# Exploring a minibinder's interface, one candidate at a time

The target is 5-carboxymethyl-2-hydroxymuconate Delta-isomerase from Campylobacterales.

Target sequence: MPHCIIEYSKDLSQNLDKKILMKNVFDACMQINLFNKKDIKVRMKSYEYFLSGGLEKNFIHINIKILSGRSIDEKKLLAQNVLKEVNNDSFSDISISVEVNDMNKEIYSKIVKS

Starting binder: QEEEEEEEEDDRFYREMLRQILELNEEYGGFGSPEVRRLWRLFIKLLRRYREYREGDEEDDEEFLERIKRRMEEILRLLREAAEAEENQ

Backbone model:
């Protein structure tokens, strides 16, 4: 079940379309077809205080938490695909990074209520 | 000898396609142009279809599966050519 957590520097907020960014992450996960559509969750959190390389440079960092059991190469492909779908030619002077982390499926629990 | 050898060959093909697309991405950096991005997305779609057929309960259609394999190899070659052309500009 992917939990996609987008962390970003708050200074981006004035020029960042947050809904489009979340949609791009969602679509990238869908394109890989490792997940059911209903299970993909995307959310954002901004940081008011930040340093990058010792400066207040902008960043977007995406942590994709998935259930364990996928190969390293499949996780690499997911990270690369998300990065490509998020990257935009209008971004400048920014660090954009994606990581994929396993959640241990033996200790993960979920319930969906309608 | 196990009849599972065909399944192992298909699994090796899948892993090889993953390695090649990942290696290509590392060699040429990010894929920036619209043409390269379209080819990337097309390859991702083919890889998805290949995996679905391997894991599905649908009857094996060896001709269809071979066609997907050939298309994946063709798209990967085109993607490499497009990426190389863009770096040489």

However plausible, the structures and binding effects described here are computed, not measured.

## p.Ile44Trp and p.Arg51Ala

Suppose p.Ile44Trp and p.Arg51Ala enter the starting binder, our first reference. What happens to binding? It probably weakens greatly.

In the binder's third helix, Ile44 rests against target Gln31, Ile32 and Leu77, while Arg51 hydrogen-bonds to the target backbone at Ile32 and Asn33. The candidate cannot be placed reliably, so crowding by tryptophan and loss of arginine's bonds are only possible causes.

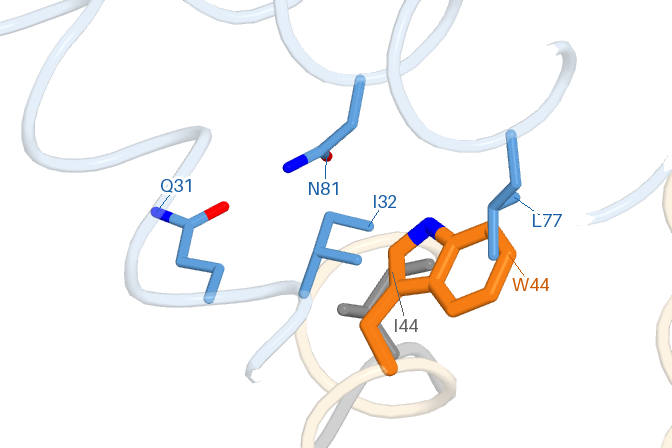
p.Ile44Trp overlaid on the reference pose, with the old side chain gray, the new one orange, and target Gln31, Ile32, Leu77 and Asn81 blue. Each close-up shows one of several predicted models, with close polar atoms joined by dashes; some don't hold up in repeat predictions, and the text doesn't count them.

## p.Leu18Val, p.Ile21Thr and p.Glu26Asp

Does a candidate with p.Leu18Val, p.Ile21Thr and p.Glu26Asp bind less or more avidly than the reference? Less avidly, by prediction.

In the binder's second helix, Val18 still meets target Asp73 and Leu77, position 21 stays marginal, and Asp26 gains a salt bridge to target Lys76. Losses elsewhere may outweigh that gain: binder Tyr14 and Glu52 give up hydrogen bonds to target Glu74 and Asn33.

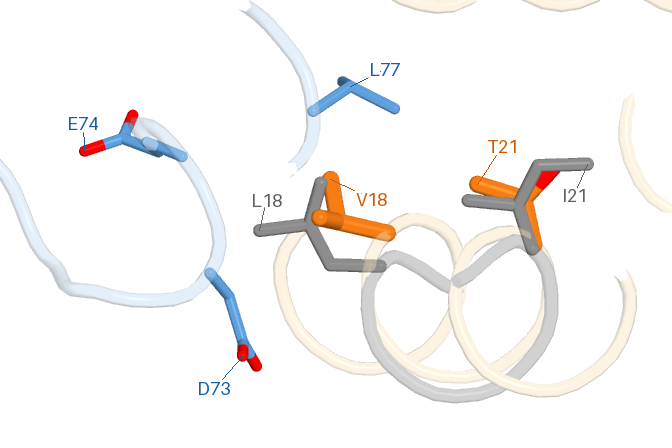
p.Leu18Val and p.Ile21Thr beside target Asp73, Glu74 and Leu77.

## p.Leu22Val and p.Arg48Ser

Can you say whether p.Leu22Val with p.Arg48Ser raises predicted binding? It does, and this candidate becomes the reference.

Binder Val22 lets go of target Asp73 but keeps Lys76 and Leu77, and its backbone bonds to target Gln80. Where arginine only leaned on target Asn33, Ser48 adds hydrogen bonds to the target backbone at Gln31 and Ile32. Binder Glu26 also pairs with target Lys76. Smaller side chains may let the helices settle closer.

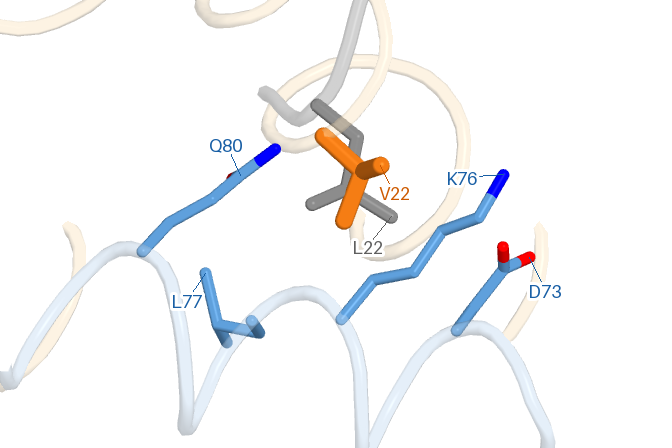
p.Leu22Val among target Asp73, Lys76, Leu77 and Gln80.

## p.Glu26Leu, p.Phe31Asn and p.Glu52Leu

If p.Glu26Leu, p.Phe31Asn and p.Glu52Leu are introduced, what happens to binding? It probably weakens.

Binder Leu26 cannot keep the salt bridge to target Lys76, a plausible cost. In the binder's loop, Asn31 trades packing against target Asn87 for a hydrogen bond, while position 52 only grazes target Asn33 either way.

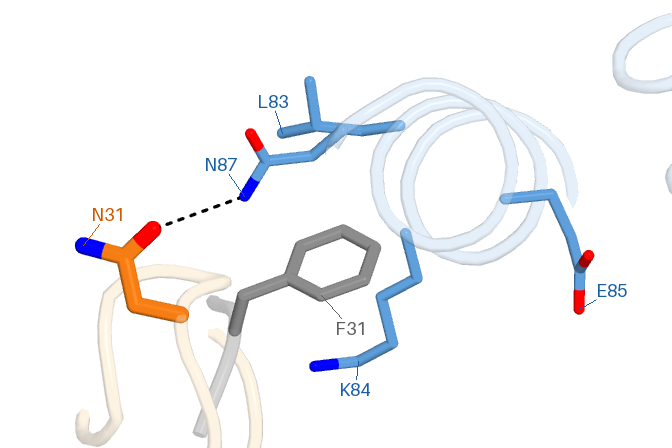
p.Phe31Asn near target Leu83, Lys84, Glu85 and Asn87.

## p.Val22Gln, p.Phe31Gln and p.Trp40Ser

Would you expect less or more avid binding with p.Val22Gln, p.Phe31Gln and p.Trp40Ser? The prediction is far less avid.

Binder Trp40 normally lies across target Leu77, Gln80 and Lys84 and hydrogen-bonds to Asn81. Binder Val22 meets target Lys76 and Leu77, and binder Phe31 meets target Asn87. No trustworthy arrangement emerges for the candidate, but three polar replacements presumably remove too much hydrophobic surface.

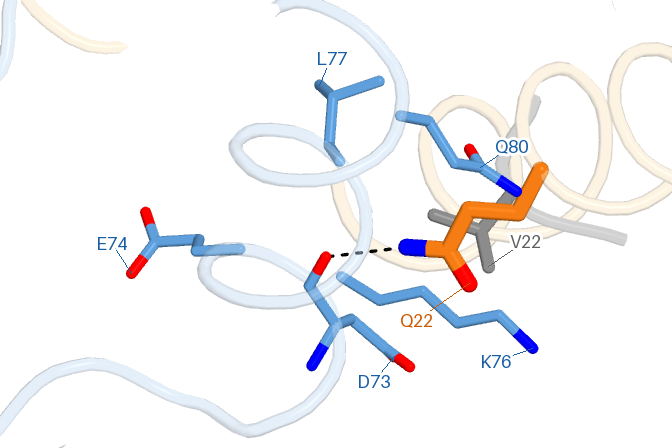
p.Val22Gln with target Asp73, Lys76, Leu77 and Gln80.

## p.Arg19Asn and p.Arg41Ala

Do p.Arg19Asn and p.Arg41Ala raise binding? They don't; predicted binding is about flat, and the reference stands.

Binder Asn19 hydrogen-bonds to target Asp73, which arginine hardly reached, while Ala41 forfeits a salt bridge to target Glu85. These effects may cancel, or both may be small.

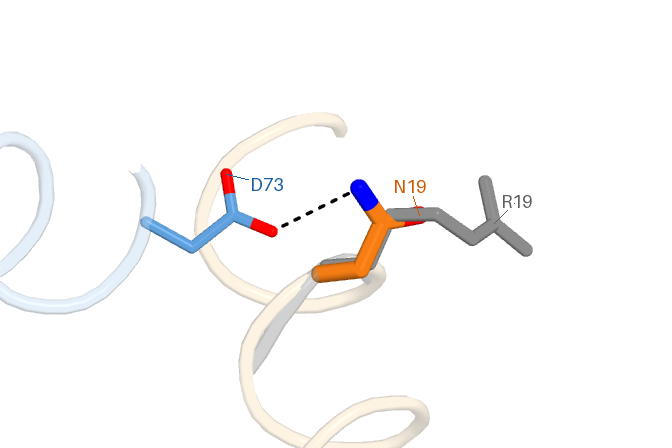
p.Arg19Asn next to target Asp73.

## p.Leu18Tyr and p.Trp40Arg

Suppose the binder takes on p.Leu18Tyr and p.Trp40Arg. How does binding respond? It is predicted to fall sharply.

Like leucine, binder Tyr18 touches target Asp73, Glu74 and Leu77. Arg40, however, retains only target Lys84, losing Leu77, Gln80 and the bond to Asn81. A flexible, charged chain seems a poor substitute for tryptophan's broad ring, though tyrosine may contribute.

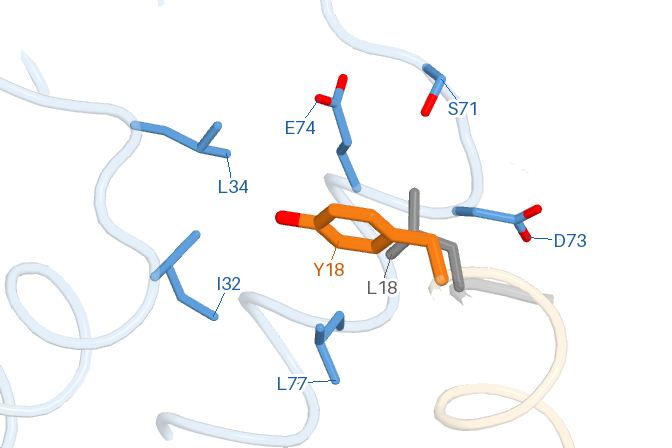
p.Leu18Tyr amid target residues including Asp73, Glu74 and Leu77.

## p.Glu26Asp and p.Ile44Glu

May I ask whether p.Glu26Asp with p.Ile44Glu makes binding less or more avid? Far less avid, as modelled.

Binder Asp26 keeps the bridge to target Lys76 and adds a bond to Gln80, so suspicion falls on binder Glu44. It bonds to target Asn81 but abandons packing on Gln31 and Leu77, bringing a charge to a partly hydrophobic patch.

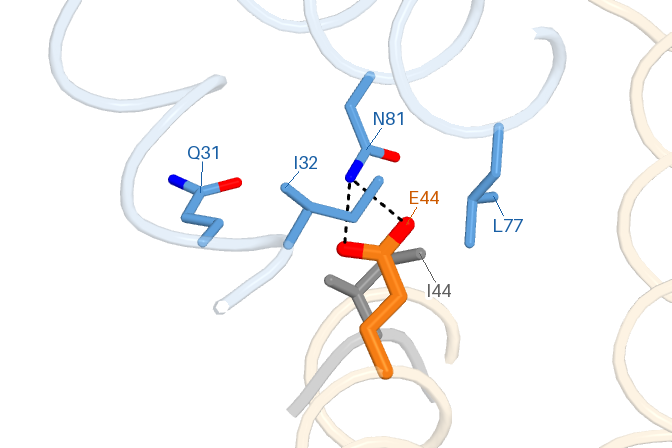
p.Ile44Glu facing target Gln31, Ile32, Leu77 and Asn81.

## p.Gln1His, p.Ile44Leu and p.Ala82Gln

Would you say p.Gln1His, p.Ile44Leu and p.Ala82Gln raise predicted binding? They do, and all three join the reference.

Binder Leu44 nestles against target Ile32, Leu77 and Asn81, whereas isoleucine met Gln31 and Leu77. Binder positions 1 and 82 make no lasting target contact, so leucine's differently branched shape is the likeliest cause, even though binder Leu18 loses touch with target Asp73 and Leu77.

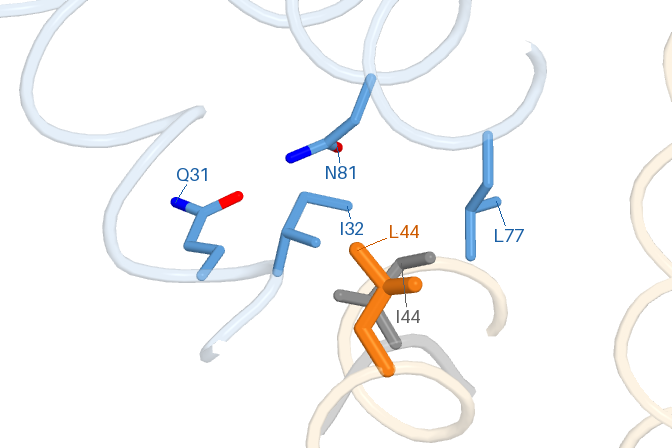
p.Ile44Leu beside target Gln31, Ile32, Leu77 and Asn81.

## p.Gly30Leu and p.Leu44Phe

What happens to binding if p.Gly30Leu and p.Leu44Phe come next? It probably weakens severely.

Binder position 30 keeps its backbone bond to target Lys84, and Phe44 adds target Gln31 to leucine's partners. The contacts do not explain the drop. The ring may be too bulky, or the loop may need glycine's flexibility.

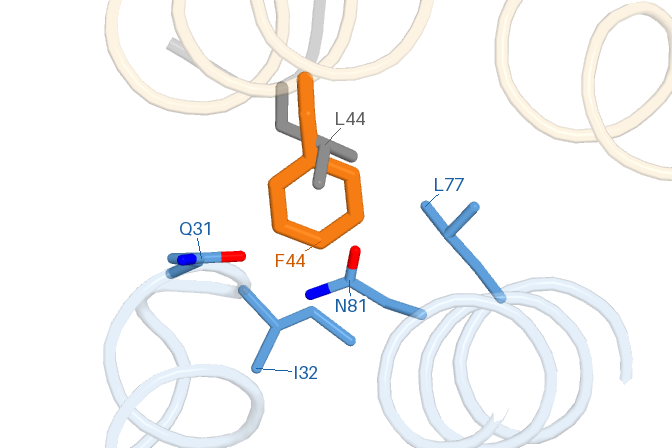
p.Leu44Phe with target Gln31, Ile32, Leu77 and Asn81.

## p.Leu44Gln and p.Glu52Thr

Does the candidate with p.Leu44Gln and p.Glu52Thr bind less or more avidly? Much less avidly, by prediction.

Binder Gln44 exchanges leucine's packing for a hydrogen bond to target Asn81, and Thr52 loses a bond to target Asn33. As with glutamate at position 44, a polar bond seems poor compensation for hydrophobic contact.

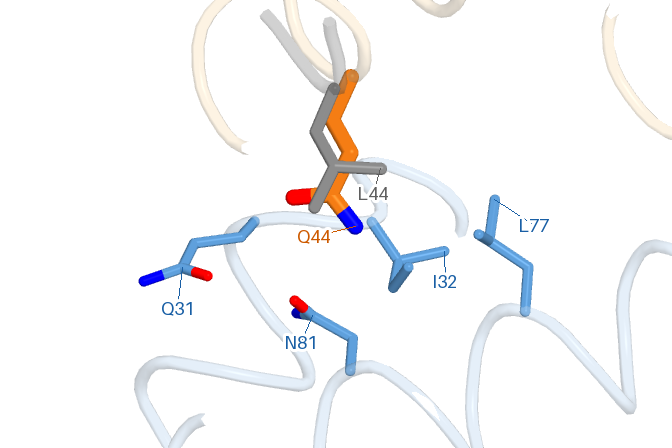
p.Leu44Gln near target Gln31, Ile32, Leu77 and Asn81.

## p.Leu18Tyr and p.Leu44Phe

Can you say whether p.Leu18Tyr with p.Leu44Phe raises binding? It doesn't; it lowers predicted binding greatly.

In the reference, Leu18 touches target Glu74, and Leu44 touches target Ile32, Leu77 and Asn81. The candidate has no dependable placement, so its contacts are unknown, but the larger rings may not fit.

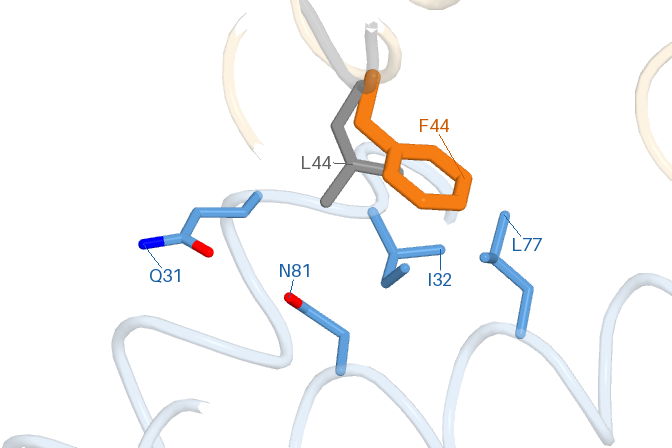
p.Leu44Phe overlaid on the reference pose, by target Gln31, Ile32, Leu77 and Asn81.

## p.Gly32Asn and p.Ile75Val

Suppose p.Gly32Asn and p.Ile75Val are introduced. What happens to binding? It is expected to improve, and both pass into the reference.

Where glycine made no stable contact, Asn32 in the binder's loop lies against target Lys84 and hydrogen-bonds to its backbone. Binder position 75 stays out of contact, so the new loop attachment is the likelier explanation.

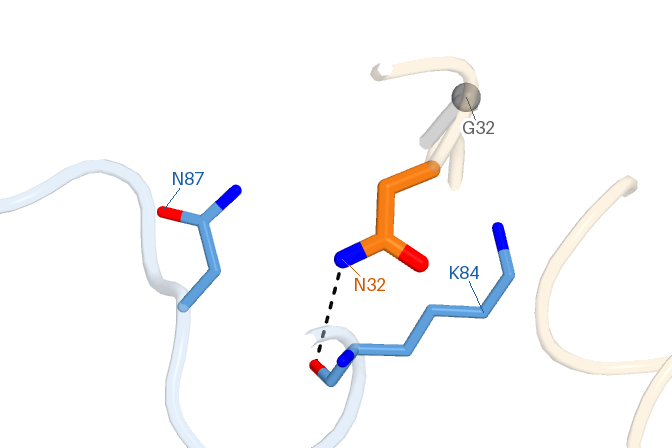
p.Gly32Asn beside target Lys84 and Asn87.

## p.Arg19Trp and p.Glu26Lys

Is binding less or more avid with p.Arg19Trp and p.Glu26Lys? Less avid, as computed.

Binder Trp19, like arginine, only brushes target Asp73. Lys26 turns the salt bridge with target Lys76 into a meeting of positive charges, which probably repel.

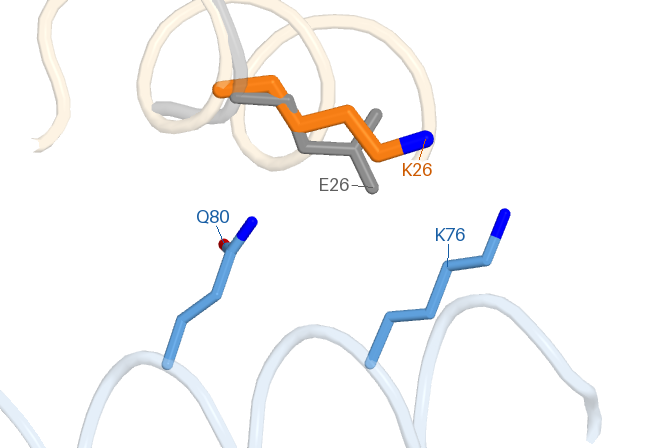
p.Glu26Lys near target Lys76 and Gln80.

## p.Leu18Val and p.Glu52Asp

Do p.Leu18Val and p.Glu52Asp raise binding? They don't; predicted binding is roughly level, and neither is kept.

Binder Val18 touches target Asp73 and Leu77 as well as Glu74, and Asp52 preserves the bond to target Asn33. Binder Arg51 loses its bond to target Ile32, perhaps offsetting the gains.

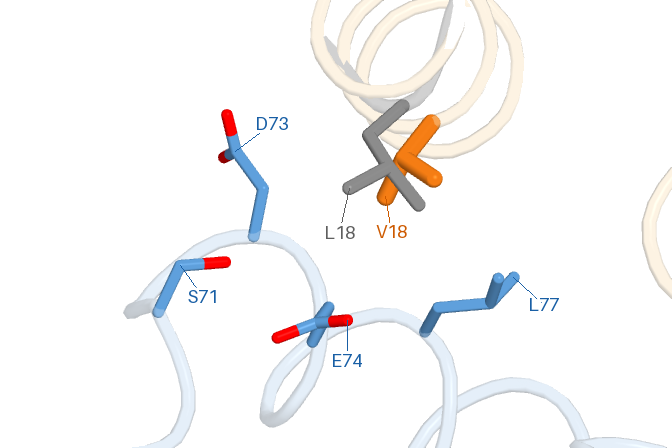
p.Leu18Val with target Ser71, Asp73, Glu74 and Leu77.

## p.Leu18Asn and p.Ser48Thr

If the binder receives p.Leu18Asn and p.Ser48Thr, what becomes of binding? It probably weakens.

Binder Asn18 keeps target Glu74 and gains a bond to the target backbone at Asp73. Thr48 still touches target Asn33 but loses serine's hydrogen bond. Either that loss or the polarity at position 18 could be responsible.

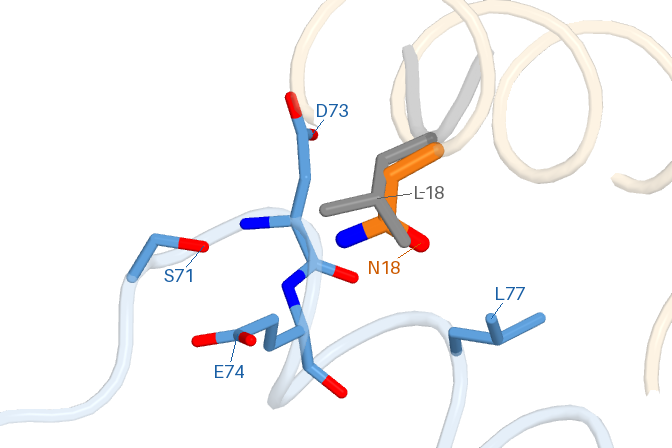
p.Leu18Asn beside target Ser71, Asp73, Glu74 and Leu77.

## What this target wants from a binder

The best design, predicted to bind far better than the start, carries p.Gln1His, p.Leu22Val, p.Gly32Asn, p.Ile44Leu, p.Arg48Ser, p.Ile75Val and p.Ala82Gln.

Final binder: HEEEEEEEEDDRFYREMLRQIVELNEEYGGFNSPEVRRLWRLFLKLLSRYREYREGDEEDDEEFLERIKRRMEEVLRLLREQAEAEENQ

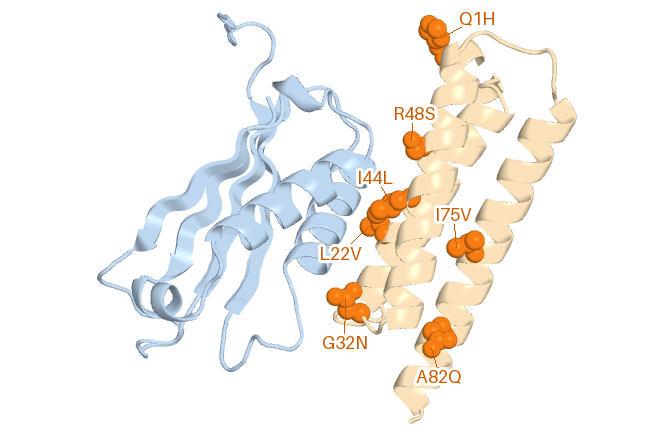
The final complex, with the target pale blue, the binder pale orange, and side chains that differ from the start as orange spheres.

Because replacements always come in groups, each position's role is an inference. The predictions favor hydrophobic cover for target Leu77, supplied by the binder's compact Val22, broad Trp40 and aliphatic Leu44. Around that core they favor polar partners: binder Glu26 for target Lys76, binder Asn32 for target Lys84, and the binder's small Ser48, alongside Arg51, for target Asn33.

Binder positions 19 and 41 appear more forgiving, and position 18 can accept valine in some settings. The predictions disfavor candidates with aromatic or polar residues at binder position 44, tyrosine or asparagine at 18, leucine or lysine at 26, or the loss of Trp40.